A binder for this site on the CENP-V/GFA domain-containing protein from Alphaproteobacteria faces two kinds of chemistry: strands that expose mostly nonpolar side chains, and bordering loops that carry arginine and lysine. It must cover the first without leaving the charges of the second stranded away from water. All structures and binding effects described here are computed, not measured.

Target sequence: MKQTGRCYCGDLHYEFTGPVHSQILCHCRECRYLSGGSANASIVIAEESFQWTKGEPKTYQRSDLETPRTRFFCENCGTHICVKSPPRPGMLVLKIGSLDEHSWFKPEAAIYCCDKQEFHVIPEGIKVLDKA

Starting 94-residue minibinder: QNFFASRERFVSRNPEARRIAEENIKLVNLAFFLAFMFQDDEEGIESIVEAFTPEEQRIFASVVRLGSGGPSAAGLSEDESRDAFRDALIEVTQ

Structure prediction before any mutation:
Amino acid sequence: MKQTGRCYCGDLHYEFTGPVHSQILCHCRECRYLSGGSANASIVIAEESFQWTKGEPKTYQRSDLETPRTRFFCENCGTHICVKSPPRPGMLVLKIGSLDEHSWFKPEAAIYCCDKQEFHVIPEGIKVLDKA
Amino acid sequence: QNFFASRERFVSRNPEARRIAEENIKLVNLAFFLAFMFQDDEEGIESIVEAFTPEEQRIFASVVRLGSGGPSAAGLSEDESRDAFRDALIEVTQ
Repeated sequence: MKQTGRCYCGDLHYEFTGPVHSQILCHCRECRYLSGGSANASIVIAEESFQWTKGEPKTYQRSDLETPRTRFFCENCGTHICVKSPPRPGMLVLKIGSLDEHSWFKPEAAIYCCDKQEFHVIPEGIKVLDKA
Repeated sequence: QNFFASRERFVSRNPEARRIAEENIKLVNLAFFLAFMFQDDEEGIESIVEAFTPEEQRIFASVVRLGSGGPSAAGLSEDESRDAFRDALIEVTQ
């Protein structure tokens, strides 16, 4: 089943057709800064099932790490779309905020909860990992 | 290599491993993903172990063990399941 999404301003569009393999809430420090205080709600999909259908994303990698994640975002509106991690993975972490249809999203785990801000509530019945 | 290729390696040639993985697809996919996310991170691996029940540990360990030509983890004690699970999490990233 084909799924579609886009950045806020519409300069970037994408699609993917593969199954959704995992559904995650990430509370790590980087996710806090990049999301502006939200848990980073994401899905894991096969990189080969994803393609950009409009525009070219800008990328960001931390310069202080040996194997930094590559973060893809719209340079016009700032919408972060997806992350490749580690280098040369066959997997892609897609942020669900940019999906056209997202009512099916049901997180399976909350990770890096040691960094979780106090006001966030973890949904009942999902796995909770403190670290890493 | 990535967790998709690793999972395929363990389920592609063992029908029982494939059946268990398909019957427990969310659990198995999550465990593979977390193992790759936290590979070489001892604290991360232990966080995964602590988040999975003994039954869930046996399920994932069975997929990996059967996919490697060994016996399932069915019937292991809680302590044995924890050890088998930890070993399986490490093995899938090798």

In the starting design, binder F3, F4 and F33 gather around target H21, V44 and M91, while binder L34, S47, I48 and A51 surround target L129. Binder E43 and E56 form salt bridges with target K131 and K127, respectively. Each mutant is made from, and compared with, the baseline, meaning the best design so far. Residues belong to the binder unless assigned to the target.

F3M is predicted to strengthen binding. In helix 1, the phenylalanine lies against target H21, V44 and M91, whereas methionine keeps only the last of these, and A51 stops packing against target K127. A flexible side chain may fit more easily, but the contacts do not explain the gain. F3M enters the baseline.

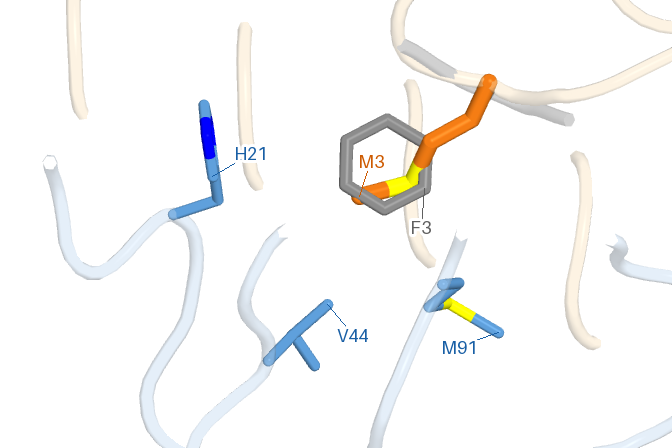
F3M beside target H21, V44 and M91, with the old side chain gray, the new one orange and target residues blue. Throughout, dashed lines are the polar contacts of just the one model drawn; some don't hold up in repeat predictions, and the text doesn't count them.

With Q1W/F4L/D41W, predicted affinity falls. Leucine at position 4 retains target H21, A46 and M91 but gives up target I45 and G90, and neither loop tryptophan finds a firm contact. Poorer filling of the F4 site is a plausible cause, although that mutation is not isolated.

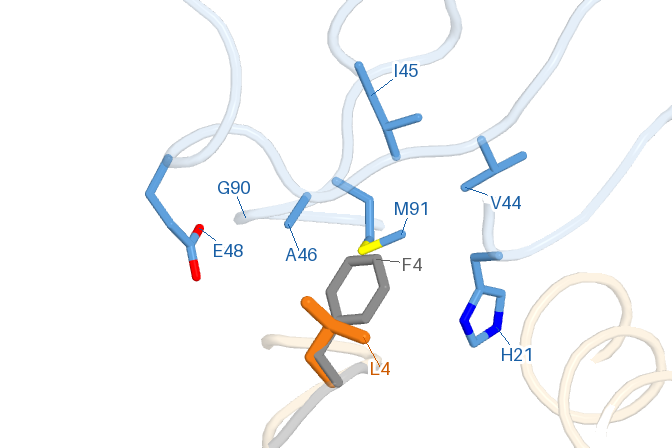
F4L among target H21, I45, A46, G90 and M91.

L34Y produces a large predicted loss. This helix 3 position keeps target L129 and adds target I111, which M37 now also meets, while E43 loses its salt bridge. Despite the added packing, the nonpolar surface may accommodate a bulky ring and hydroxyl poorly.

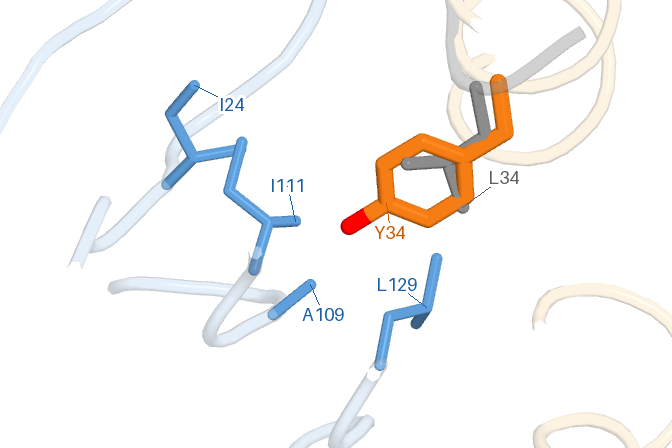
L34Y with target I24, A109, I111 and L129.

The predicted effect of E56L is strongly negative. The helix 5 glutamate pairs with target K127, which leucine only grazes. The backbone hydrogen bond from A51 to that lysine also disappears, and new packing of F38 against target L129 does not compensate. The lysine appears to need its polar partners.

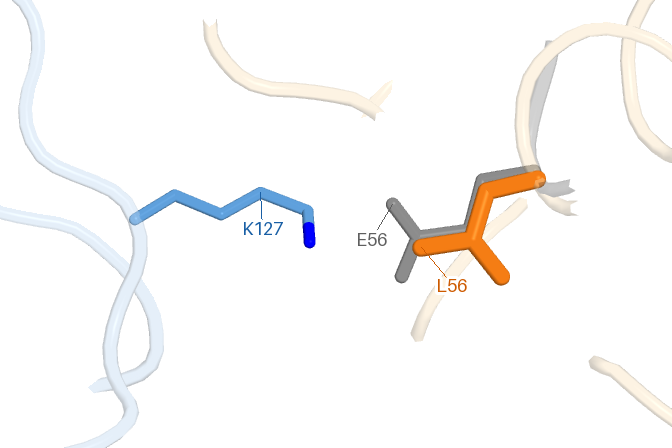
E56L next to target K127.

Q1G leaves predicted affinity essentially unchanged and is not kept. The terminal glutamine only brushes target P87 and P89, and glycine is similarly loose near these and target R88, suggesting that this side chain contributes little.

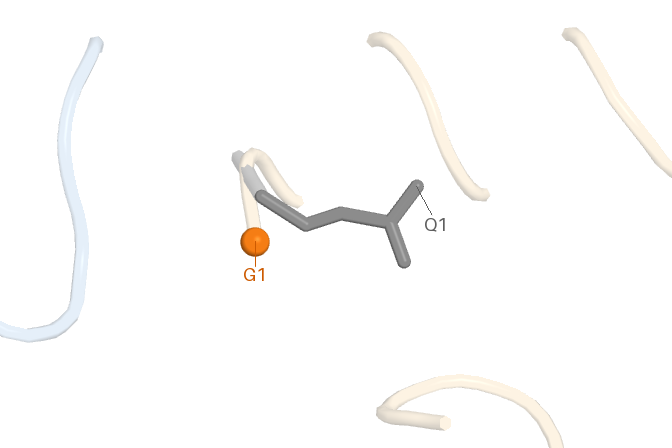
Q1G, with no target residue near enough to be drawn.

Q1V/N2I/M3I is predicted to weaken binding greatly. Once peripheral, the first two positions now engage a loop: V1 meets target G90, and I2 rests against target R88 and P89, with a main-chain hydrogen bond to the proline. I3 keeps target M91, but F4 loses it. The added contacts, including several elsewhere, may come at the cost of seating helix 1 well, although no single mutation can be blamed.

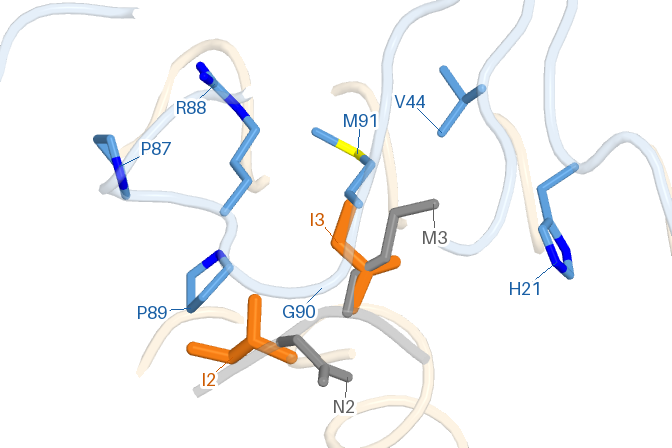
N2I and M3I near target R88, P89, G90 and M91.

Predicted affinity falls sharply for F4L/L27Q/L30F. L4 again misses target I45 and G90, and Q27 loses a marginal contact with target K127. F30 keeps target A109 but exchanges target K127 for target S22, I24 and E108. Meanwhile, F33 loses target M91, and M37 loses its backbone hydrogen bond to target R88. The new ring may crowd F33, compounding the change at position 4.

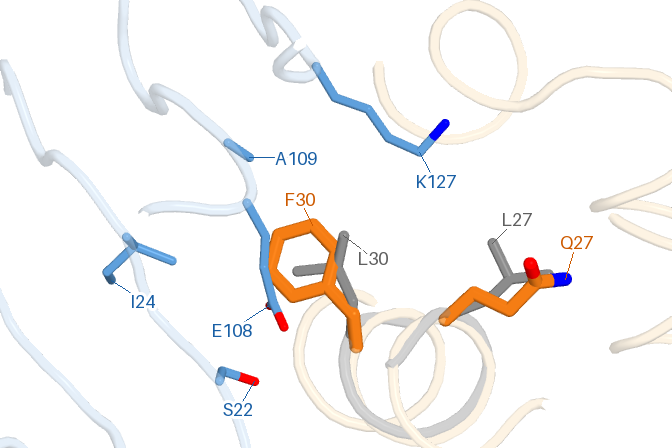
L30F and L27Q with target S22, I24, E108, A109 and K127.

F4L/S47D/I48V gives a predicted loss. L4 now reaches only target H21 and A46. In helix 4, V48 stays on target L129, while D47 leaves it for target K131 and hydrogen-bonds to that backbone. M37 again loses its bond to target R88. Every mutant containing F4L fares worse, which suggests a preference for the ring, though each carries other mutations.

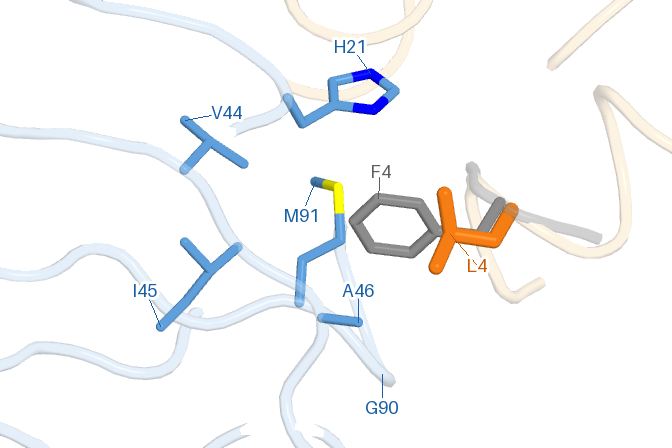
F4L facing target H21, V44, I45, A46, G90 and M91.

The predicted effect of N2D is neutral, and the baseline stands. Asparagine and aspartate both merely skim target P89 and G90, so the added charge apparently finds no partner.

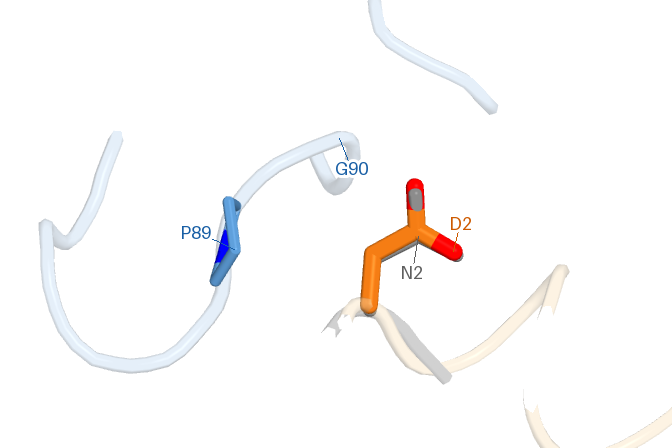
N2D alongside target P89 and G90.

F4N/F36D/M37D is predicted to weaken binding. The small, polar N4 retains only target M91, and F33 trades target S22 and M91 for target R88, which D36 also approaches more closely than F36 does. In place of the methionine's backbone bond, D37 forms salt bridges with target R69 and R88 and a hydrogen bond with target Y112. These pairings look favorable, but the lost nonpolar packing may outweigh them.

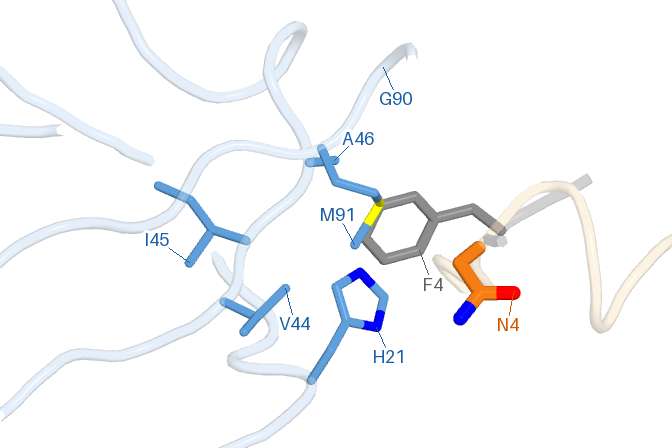
F4N amid target H21, I45, A46, G90 and M91.

For F33W, the predicted effect is negative. Tryptophan preserves the helix 3 contacts with target I24, V44 and M91, but swaps target S22 for target I111. Since both side chains are aromatic, the size or shape of the indole is the likely difficulty.

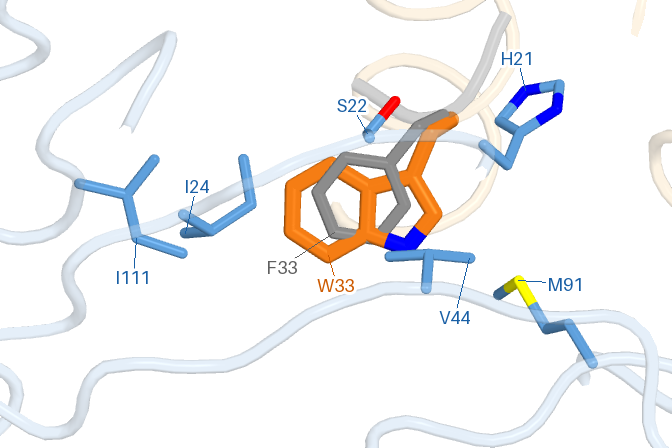
F33W against target S22, I24, V44, M91 and I111.

E56R brings a large predicted loss. A positive charge replaces the acidic partner of target K127, and the binding arrangement becomes uncertain. Repulsion may contribute, but together with E56L the result points to the missing carboxylate as the common cause.

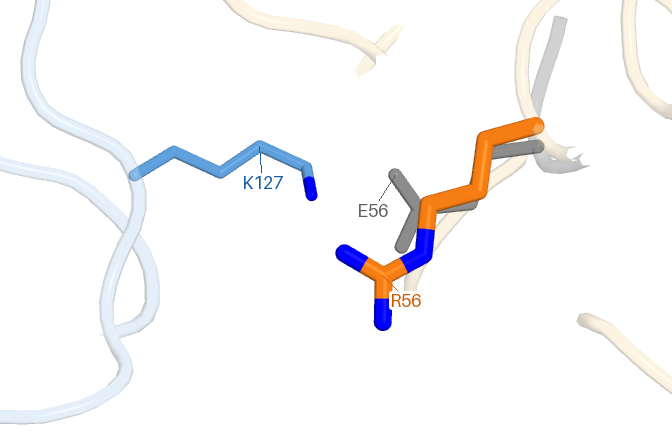
E56R and target K127.

K26L makes no appreciable difference to predicted affinity and is not carried forward. Either side chain only grazes target E108. A51 regains its packing against target K127 while E43 loses its salt bridge to target K131, suggesting that this bridge is dispensable.

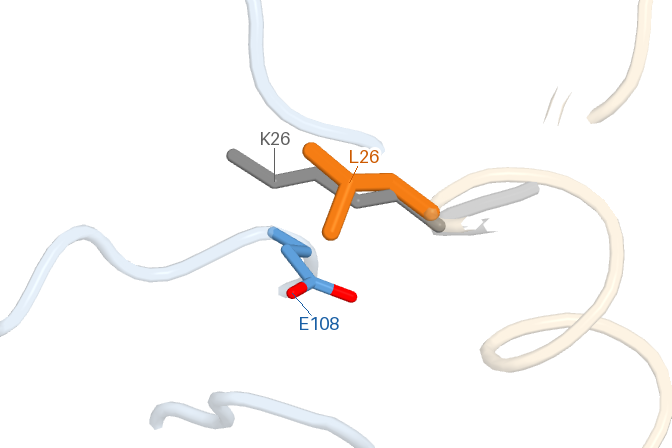
K26L beside target E108.

With L30K/F36L/E43R, predicted affinity falls steeply. The mutant cannot be placed reliably, so only the old contacts offer clues. L30K puts a charge where leucine lies against target A109 and K127, and E43R reverses the charge facing target K131, while F36 has little contact to lose. Adding cations beside two target lysines is plausibly unfavorable.

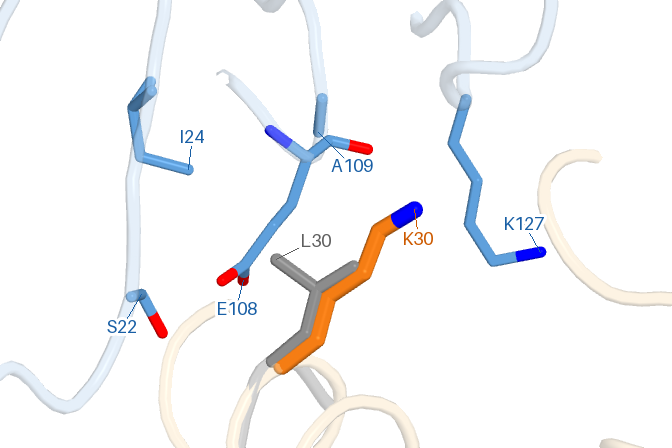
L30K, superimposed on the baseline pose, with target S22, I24, E108, A109 and K127.

Q1F/M37Q/A51W has a strongly negative predicted effect, and its modelled complex is too uncertain to interpret. In the baseline, A51 sits against target L129 with its backbone bonded to target K127, an approach that may leave no room for tryptophan. Contributions from the loosely held terminus, or from position 37 beside target R88, cannot be excluded.

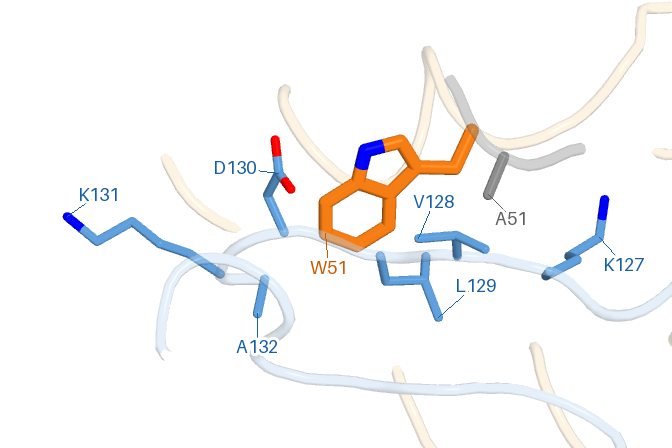
A51W along the target segment from K127 to A132.

I25E/F36Y/M37E yields a predicted gain. E37 keeps the backbone hydrogen bond to target R88, adds salt bridges with target R69 and R88, and both packs against and hydrogen-bonds to target Y112. Position 36 goes from a glancing contact to a backbone hydrogen bond with target R88, while position 25 stays off the interface. F38 gains target L129 and D41 gains target K131, as E43 loses its bridge. Pairing the two arginines is the likeliest explanation, though M37E is not isolated; the earlier M37D makes similar bridges, but alongside the loss of F4. All three mutations join the baseline.

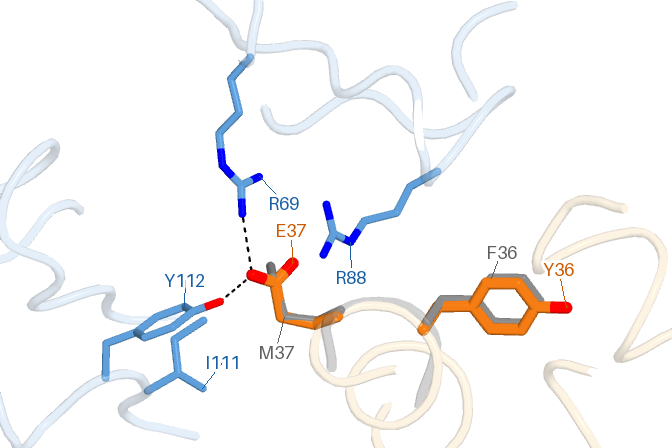
M37E and F36Y with target R69, R88, I111 and Y112.

F38H/D41S/F52R is predicted to weaken binding severely, and no dependable arrangement emerges. The mutations replace the phenyl ring covering target Y112, L129 and K131, remove an acid now paired with target K131, and put arginine where phenylalanine lies against target K127. Lost nonpolar cover and poorer charge matching may both contribute.

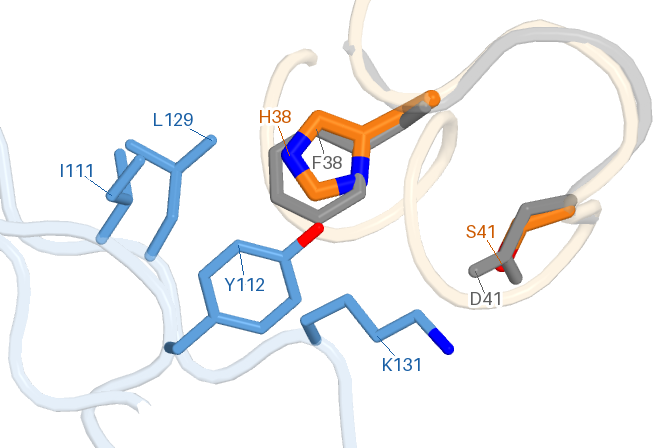
F38H and D41S, superimposed on the baseline pose, with target I111, Y112, L129 and K131.

The best design overall is F3M/I25E/F36Y/M37E, which has a confidently modelled interface and shows a large predicted gain over the start.

Final sequence: QNMFASRERFVSRNPEARRIAEENEKLVNLAFFLAYEFQDDEEGIESIVEAFTPEEQRIFASVVRLGSGGPSAAGLSEDESRDAFRDALIEVTQ

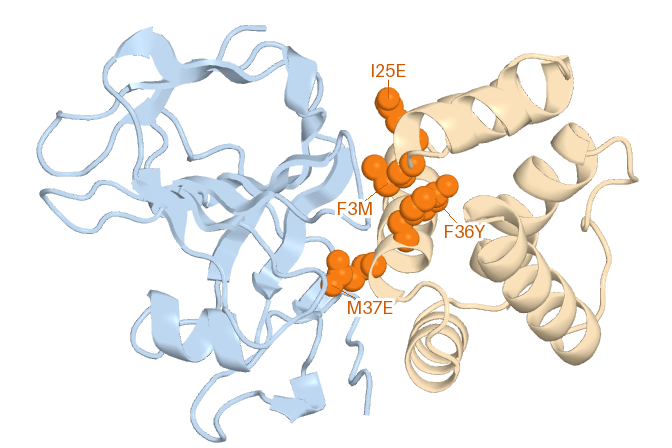
The final complex, with the target pale blue, the binder pale orange and side chains that differ from the start as orange spheres.

The predictions favor a binder with closely fitted nonpolar residues bordered by acids. Phenylalanines at positions 4 and 33 cover the strands around target M91, with methionine preferred to phenylalanine at position 3. Leucines at 30 and 34, a small residue at 51 and phenylalanines at 38 and 52 appear to suit the surface around target A109, K127 and L129, although among these only position 34 is tested alone. The clearest polar preference is for glutamate at 56, opposite target K127. Glutamate at 37, reaching target R69, R88 and Y112, is favored in combination with E25 and Y36. The predictions disfavor larger rings at 33 and 34 and removal of the acid at 56, and, less directly, smaller side chains at 4 and positive charges facing the target lysines. Extra contacts alone, at the amino terminus or elsewhere, do not ensure higher predicted affinity.